The target is a type 11 methyltransferase from Paenibacillus, or possibly one domain of it. The site in question combines helices, strands and loops, with a mix of aromatic and charged side chains. The binder was a 124-residue nanobody, numbered sequentially along its chain rather than by an antibody scheme. Every structure and binding verdict here came from prediction, not measurement.

Target: MAGSDVPEWEANLKQMMSEIDRLLRPGGTVILFETMGTGHTAPQPPPFLLEYYNQLERQYEFGHRWIRTDYTFRSPQEAEELTRFFFGDALADEVRQKGLPIVPECAGVWWKRKSKESGEVHPA

Starting nanobody: QVQLVESGGGLVQPGGSLRLSCAASGFISSIGIMAWFRQAPGKEREGVSWLNLDNGRTTYVDSVKDRFTISRHNANNTVYLQMNMLKPEDTAIYYCAAYRRRFGPIGPFNPDYWGQGTQVTVSS

Computed backbone of the complex, before any changes:
């Protein structure tokens, strides 16, 4: 839902962030996971997600890091077939050429902590 | 939010056939991929077959290729697994699974919804 290629995505993001803030306990943490590039060993995020990620970091002040979360398959044949099914022909052809049972994946991790309310100890 | 109910499991002799059904209900418009997984006693759950509901593409693990067929009813709320030439090693609990549509890549091994499972036993 939060892709920058979806019409009115900025309004949808604003609403989603408002709901997250409403539901999150004071002092709680929200963590979002999004792809930063399937088939890549370093981040190459899909271009249509770049503005969404920029707003998370700049406007909503999420912290950001990335980690490798590579897919491991039972065989190079399985890697090619499931990659074709889930990720498309172009990446599957690269997987076939490499002949490896591992497909690289970079996962982005965005996190933000909600402020604790003032007066967290309240005498009645 | 989405419920999946399997049926059609049972006892069958080697070489026999069974047809499993998976009825989906709830917010099914959000589902883009339906799949079958299985878990034999003492083993990890493994994927068996996948069907893309948007374009009709299918894929299978090698051990069931040419013996199993994943398909769906015209109303598209029910997905089937036709299992032919059954072998004792096909004995397992079979699970229906479903993946929500996403902007980014869908991880092949982490469906969003699971059914309760139906037992398939192939006598030795």
């Amino acid at each position: 839902m939060a892709g920058s290629d979806v019409p009115e995505w900025e309004a949808n993001l604003k609403q989603m962030m408002s709901e997250i803030d409403r539901l999150l306990r004071p002092g709680g943490t929200v963590i979002l996971f999004e792809t930063m590039g399937t088939g890549h060993t370093a981040p190459q995020p899909p271009p249509f997600l770049l503005e969404y990620y920029n707003q998370l970091e700049r406007q909503y002040e999420f912290g950001h890091r990335w980690i490798r979360t590579d897919y491991t398959f039972r065989s190079p044949q399985e890697a090619e077939e499931l990659t074709r099914f889930f990720f498309g022909d172009a990446l599957a052809d690269e997987v076939r050429q490499k002949g490896l049972p591992i497909v690289p994946e970079c996962a982005g991790v965005w996190w933000k902590r909600k402020s604790k309310e003032s007066g967290e100890v309240h005498p009645a | 939010q989405v419920q999946l109910v399997e049926s059609g499991g049972g006892l069958v002799q080697p070489g026999g056939s069974l047809r499993l059904s998976c009825a989906a209900s709830g917010f099914i418009s959000s589902i883009g991929i339906m799949a079958w997984f299985r878990q034999a006693p003492g083993k990890e759950r493994e994927g068996v077959s996948w069907l893309n509901l948007d374009n009709g593409r299918t894929t299978y693990v090698d051990s069931v290729k040419d013996r199993f067929t994943i398909s769906r009813h015209n109303a598209n709320n029910t997905v089937y697994l036709q299992m032919n030439m059954l072998k004792p090693e096909d004995t397992a609990i079979y699970y229906c699974a479903a993946y929500r549509r996403r902007f980014g890549p869908i991880g092949p091994f982490n469906p969003d919804y699971w059914g309760q499972g139906t037992q398939v036993t192939v006598s030795s």

Each step made a few replacements in the reference, meaning the best design so far, which was initially the starting nanobody.

The first step changed Ile33 to Met in CDR1, Thr58 to Val in CDR2 and Pro105 to Tyr in CDR3. Ile33 had rested on the target's Phe85 and Phe86, Thr58 had grazed Phe85, and Pro105 had lain against Thr35 and Phe87. With these in place, the target was predicted to be engaged far worse than by the reference. No reliable pose emerged, so the cause was unclear, though tyrosine may have been too bulky for the proline's spot.

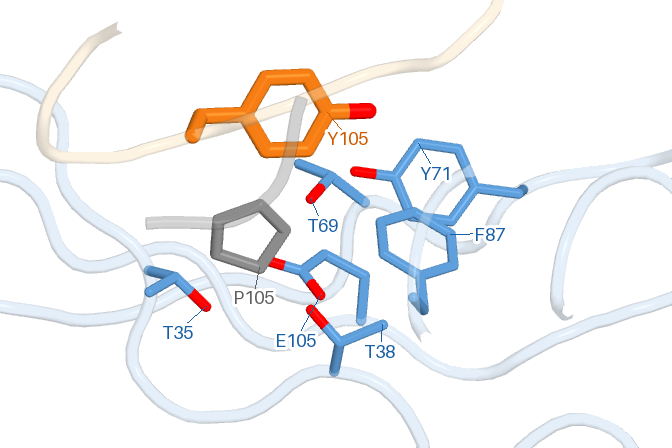
Pro105 to Tyr, overlaid on the reference pose near target Thr35, Tyr71 and Phe87, with the old side chain gray, the new one orange and target residues blue. Only one of the repeated predictions is pictured each time, with dashes for its possible hydrogen bonds; the discussion ignores those that don't recur across predictions.

Next came Arg57 to His, Gly104 to Thr and Pro108 to Asp. Arg57 had skimmed the target's Arg84, Phe85 and Asp89, Gly104 had no steady partner, and Pro108 had nestled among Tyr71, Phe73, Phe86 and Phe87. If these replacements were made, binding would probably be compromised. The pose shifted: His57 settled on Arg84 and Phe85 and Thr104 brushed Tyr71, but Asp108 held nothing. A carboxylate likely suited that aromatic cluster poorly.

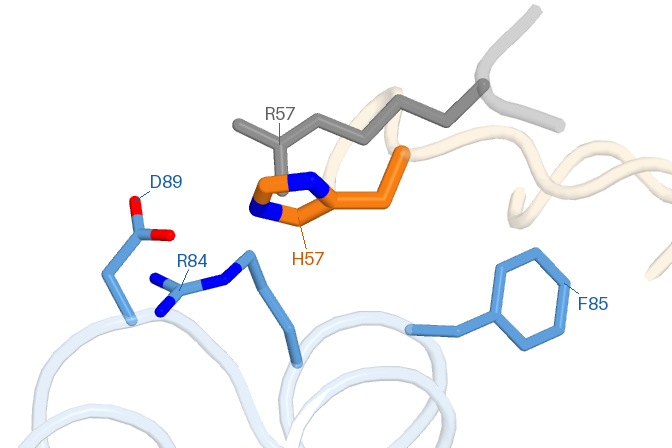
Arg57 to His beside target Arg84, Phe85 and Asp89.

The third step combined Thr59 to Gly with Tyr99 to Phe, at positions touching the target's Phe85 and Phe86 respectively. Compared with the reference, this binder showed a large loss of predicted affinity. It could not be placed with confidence, leaving open whether the missing threonine side chain or the missing tyrosine hydroxyl mattered more.

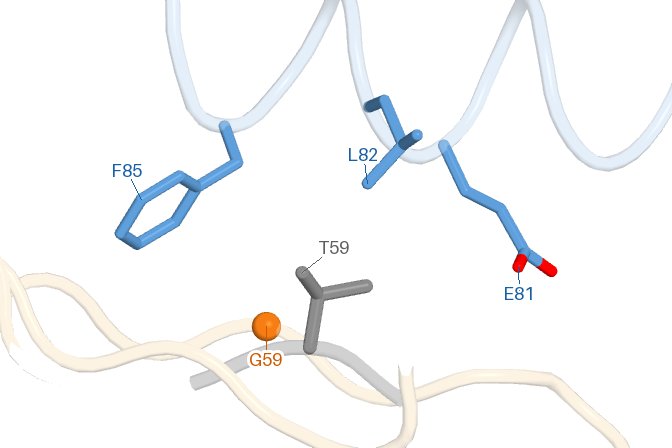
Thr59 to Gly near target Glu81, Leu82 and Phe85.

The binder was then altered by Phe103 to Pro and Gly107 to His. Phe103 had contacted the target's N-terminus and Phe48, while Gly107 had just reached Tyr71. Its modelled grip stayed about as it was. Pro103 only grazed Phe48, and His107 leaned on Tyr71. Either the phenylalanine contributed little or the two effects cancelled.

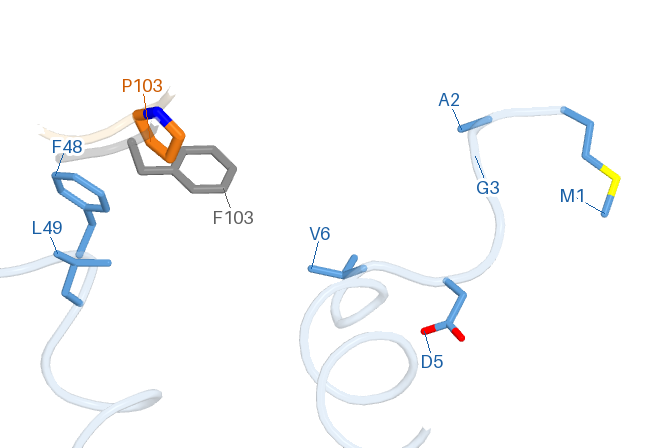
Phe103 to Pro near the target's N-terminal residues, Phe48 and Leu49.

Step five paired Gly107 to Asn with Phe109 to Tyr. The glycine had lain at the edge of the target's Tyr71, and the phenylalanine against Phe73. With this pair, the target was predicted to be engaged far better, and the variant became the reference.

Tyr109 kept Phe73, added packing on Arg74, Glu78 and Leu82, and hydrogen-bonded to Glu78 and the Arg74 backbone. Asn107 rested on Tyr71, and the binder's Ile106 gained a backbone hydrogen bond to that residue. The tyrosine looked the likelier contributor, since its hydroxyl could satisfy polar groups beside a hydrophobic patch, but it was not tested alone.

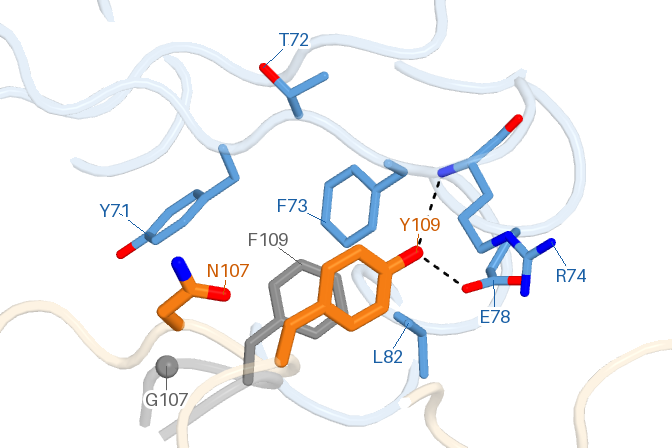
Phe109 to Tyr and Gly107 to Asn, with target Tyr71, Phe73, Arg74, Glu78 and Leu82.

Gly104 to Leu and Asn107 to Ala followed. Gly104 now sat loosely by the target's Phe33, Glu34 and Thr35, and Asn107 on Tyr71. These replacements would probably compromise binding severely. Leu104 met Glu34, Ala107 hardly reached Tyr71, and the binder's Pro108 slipped off Leu82. The loop may have seated less well, though these modest changes did not fully explain so large a drop.

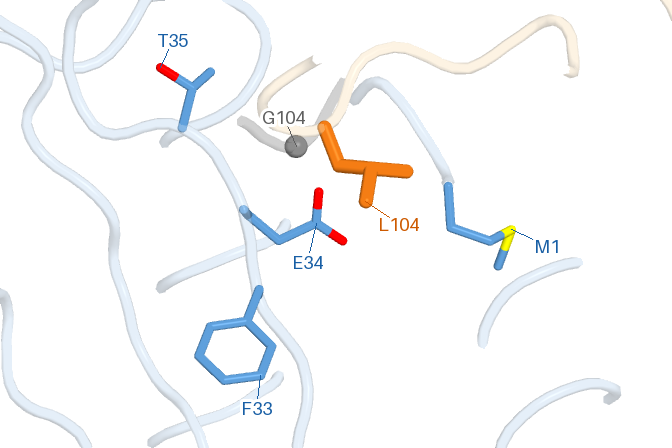
Gly104 to Leu beside target Phe33, Glu34 and Thr35.

The seventh step brought Leu51 to Thr, Phe103 to Arg and Ile106 to Leu. Leu51 had been marginal to the target's Phe85, Phe103 had covered Phe48 and Leu49, and Ile106 had touched Phe86 while bonding to Tyr71. Predicted affinity fell relative to the reference. Thr51 and Leu106 kept their predecessors' contacts, while Arg103 retained Leu49, formed a salt bridge with Asp5 and bonded backbone to backbone with Thr35. These contacts offered no clear reason for the loss.

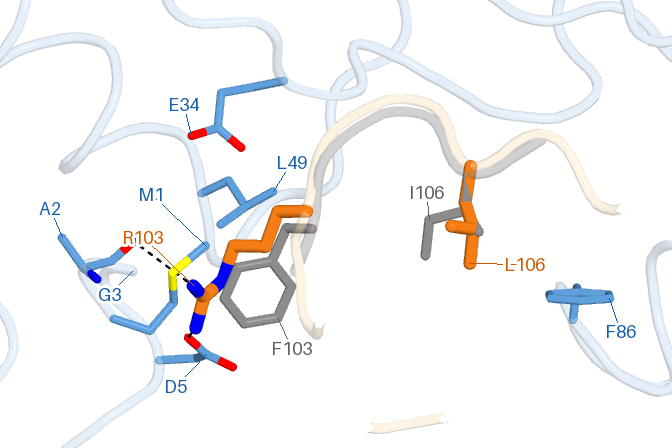
Phe103 to Arg and Ile106 to Leu, with target Asp5, Glu34, Leu49 and Phe86.

Then came Thr58 to Ile and Gly104 to Asn, both at lightly engaged positions, one near the target's Phe85 and the other near Phe33 to Thr35. The modelled grip loosened. Neither new side chain gained a firm contact, and the binder's Pro108 again left Leu82, suggesting a small disturbance of CDR3.

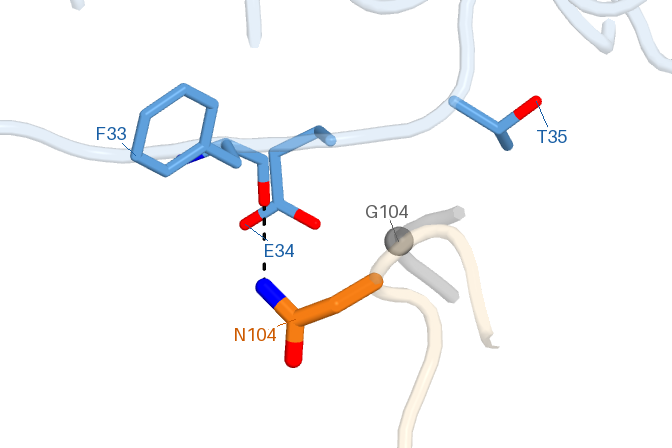
Gly104 to Asn beside target Phe33, Glu34 and Thr35.

Step nine tried Leu51 to Thr, Phe103 to Arg and Gly104 to Pro. The old residues had respectively grazed the target's Phe85, covered Phe48 and Leu49, and skimmed Phe33 to Thr35. With these in place, the target was predicted to be engaged better, and all three were carried into the new reference.

Arg103 paired with Glu34 and lay along Leu49. Pro104 packed against Thr35 and Phe87 and made a backbone hydrogen bond with Thr35. Thr51 stayed peripheral, and the binder's Asn107 lost its packing on Tyr71. The first two replacements had also appeared in step seven, so the rigid proline may have set the loop in a useful shape, although restoring Ile106 could also have mattered.

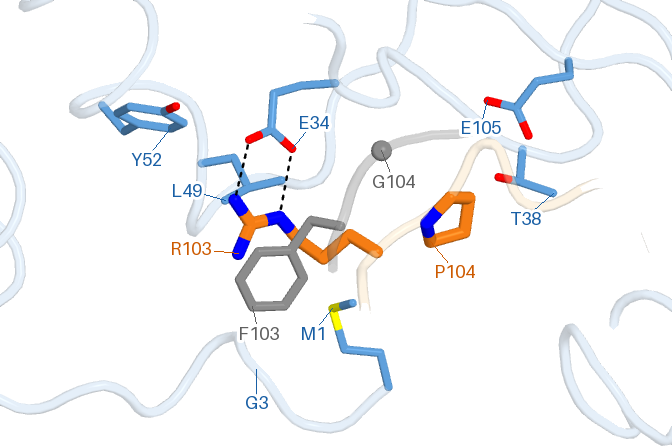
Phe103 to Arg and Gly104 to Pro, with target Glu34, Thr38, Leu49 and Tyr52.

The next step made Thr58 to His, Pro105 to His and Tyr109 to Gln. Thr58 had been near the target's Phe85, Pro105 had fitted against the target's Glu34, Thr35, Glu105 and Ala107, and Tyr109 had held its site between Phe73 and Leu82. Binding would probably be badly compromised. His58 remained marginal, His105 kept only Thr35 and Glu105, and Gln109 merely bonded to the Thr72 backbone. The links to Glu34 and the Thr35 backbone also vanished, so two parts of CDR3 seemed to have loosened together.

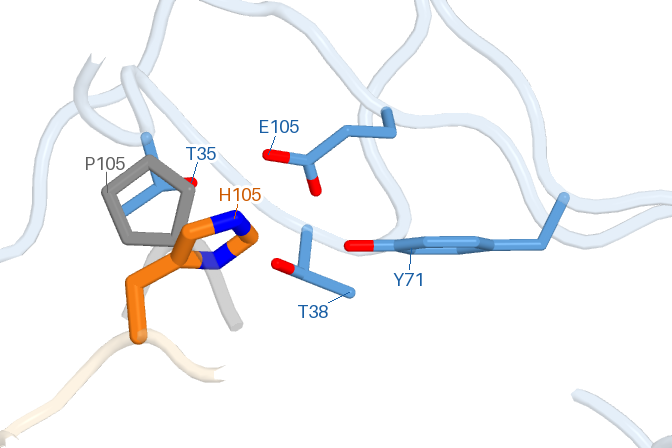
Pro105 to His near target Thr35, Tyr71 and Glu105, with the old binder overlaid on the new pose.

Arg103 to Leu was then combined with Pro108 to Leu. The arginine had engaged the target's Glu34 and Leu49, and the proline Tyr71, Phe73, Leu82 and Phe86. The variant showed a large loss of predicted affinity and had no dependable pose. Beyond the lost positive charge, this hinted that position 108 needed proline's compact shape as well as its hydrophobicity.

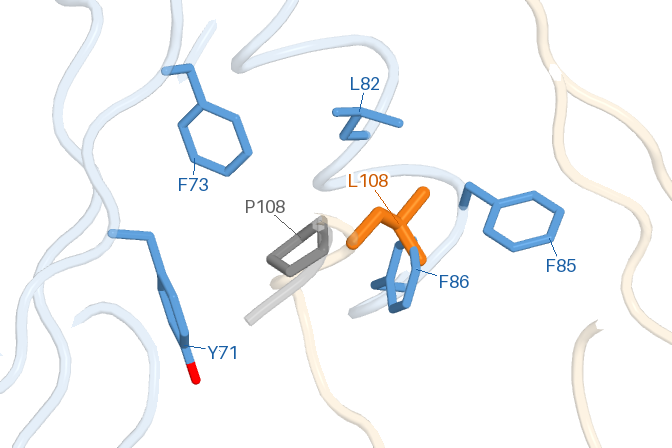
Pro108 to Leu, overlaid on the reference pose among target Tyr71, Phe73, Leu82 and Phe86.

Step twelve introduced Ile33 to Val, Arg102 to His and Tyr109 to Leu. Ile33 had sat on the target's Phe85 and Phe86, Arg102 had no regular contact, and Tyr109 had bonded to Arg74 and Glu78. The modelled grip was greatly loosened. Val33 kept both phenylalanines and His102 stayed free, but Leu109 touched only Phe73, and the bonds to Glu34 and Thr35 went too. Leucine apparently could not supply tyrosine's reach or hydrogen bonds.

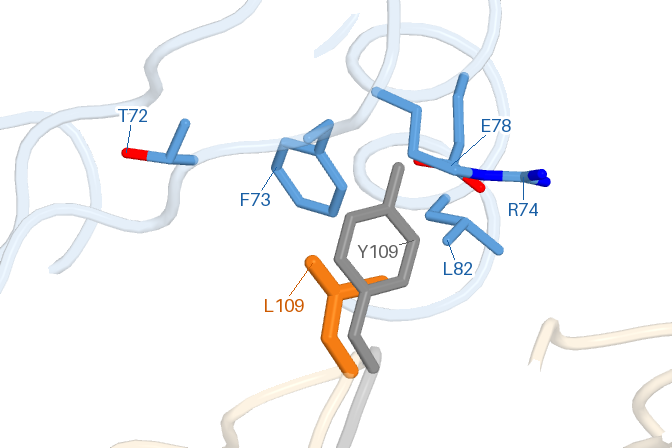
Tyr109 to Leu beside target Phe73, Arg74, Glu78 and Leu82.

After that came Arg102 to Gly, at a position without a steady partner, and Arg103 to Phe, at the one contacting the target's Glu34 and Leu49. The target was predicted to be engaged worse than by the reference. Gly102 brushed Phe48 and Leu49, and Phe103 lay on Leu49 and Tyr52. That packing apparently did not make up for losing the Glu34 salt bridge, the Thr35 backbone bond and a salt bridge from the binder's Arg57 to Asp89.

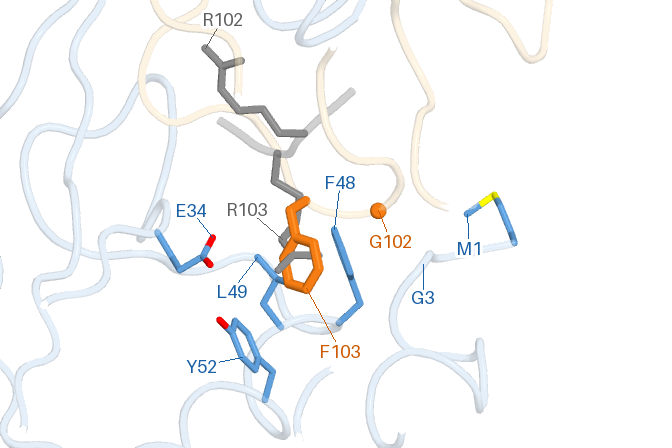
Arg103 to Phe and Arg102 to Gly, with target Glu34, Phe48, Leu49 and Tyr52.

Step fourteen made Tyr99 to Met, Arg103 to Ser and Ile106 to Ser. Tyr99 and Ile106 had both touched the target's Phe86, Ile106 had also bonded to Tyr71, and Arg103 had paired with Glu34. Binding would probably be heavily compromised. Met99 still met Phe86, but both serines made only glancing contact, and the Tyr71 and Thr35 backbone bonds disappeared. Serine was likely too short and polar to cover these surfaces.

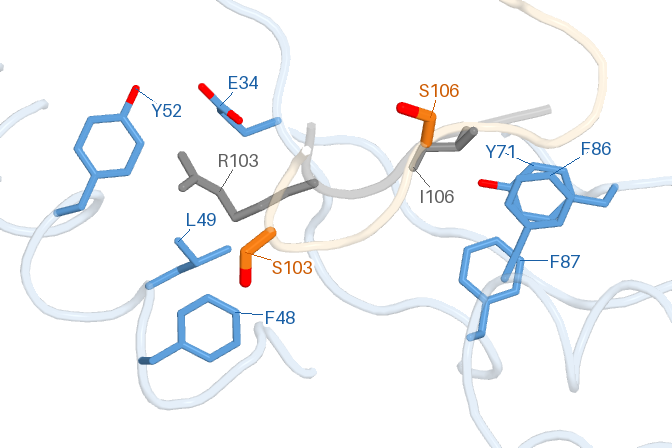
Arg103 to Ser and Ile106 to Ser, with target Glu34, Leu49, Tyr71 and Phe86.

Ile33 to Gly, Arg102 to Leu and Tyr109 to His were tried next. Ile33 had covered the target's Phe85 and Phe86, Arg102 had been unengaged, and Tyr109 had spanned Phe73, Arg74, Glu78 and Leu82. Predicted affinity dropped steeply. Gly33 and Leu102 held nothing, and His109 only bonded to the Thr72 backbone. Stripping packing from two places on the target's hydrophobic face was the probable cause.

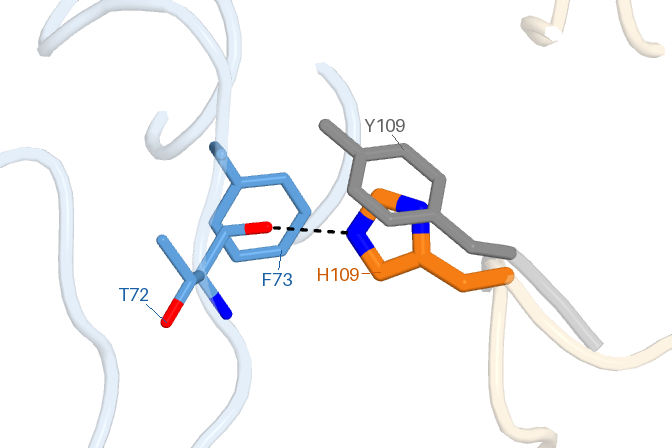
Tyr109 to His near target Thr72 and Phe73, with the old binder overlaid on the new pose.

Step sixteen changed Arg101 to Gly and Pro105 to Lys. Arg101 had no lasting contact, whereas Pro105 had fitted against the target's strands around Thr35. The modelled grip became much looser. Gly101 stayed free, and Lys105 only skimmed Met1 and Glu34 despite the acidic surroundings. The binder's Arg103 traded Glu34 and Leu49 for Thr38 and Phe87, and the Thr35 backbone bond broke. Both replacements added flexibility, which may have cost the loop its shape.

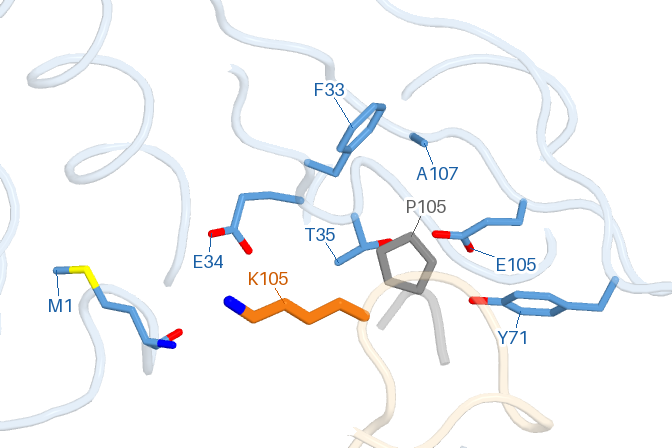
Pro105 to Lys near target Glu34, Thr35, Glu105 and Ala107.

The best design overall was the one from step nine, carrying Leu51 to Thr, Phe103 to Arg, Gly104 to Pro, Gly107 to Asn and Phe109 to Tyr. It was predicted to bind far better than the start, with a confidently modelled interface.

Final nanobody: QVQLVESGGGLVQPGGSLRLSCAASGFISSIGIMAWFRQAPGKEREGVSWTNLDNGRTTYVDSVKDRFTISRHNANNTVYLQMNMLKPEDTAIYYCAAYRRRRPPINPYNPDYWGQGTQVTVSS

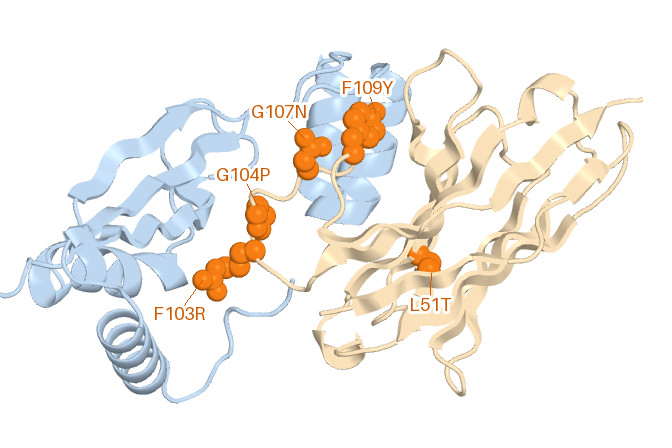
The whole final complex, with the target pale blue, the binder pale orange and side chains differing from the start as orange spheres.

The predictions favored covering the target's Phe85 and Phe86 with the binder's Ile33, Trp50, Thr59, Tyr99 and Ile106, flanked by salt bridges from Arg57 to target Asp89 and from Lys65 to target Glu81. At binder position 109 they favored tyrosine, whose ring packed by Phe73 and Leu82 while the residue bonded to Glu78 and the Arg74 backbone. They also favored a stiff, compact CDR3, with Pro104 and Pro105 against the target's Thr35 region, Pro108 in the aromatic cluster, and Arg103 reaching Glu34 in the company of Pro104.

Designs were predicted to fare worse when they replaced those prolines with bulky or charged residues, put Gln, Leu or His in place of Tyr109, or trimmed packing side chains to Gly or Ser. Since every step changed several residues at once, these preferences remained inferences from combinations.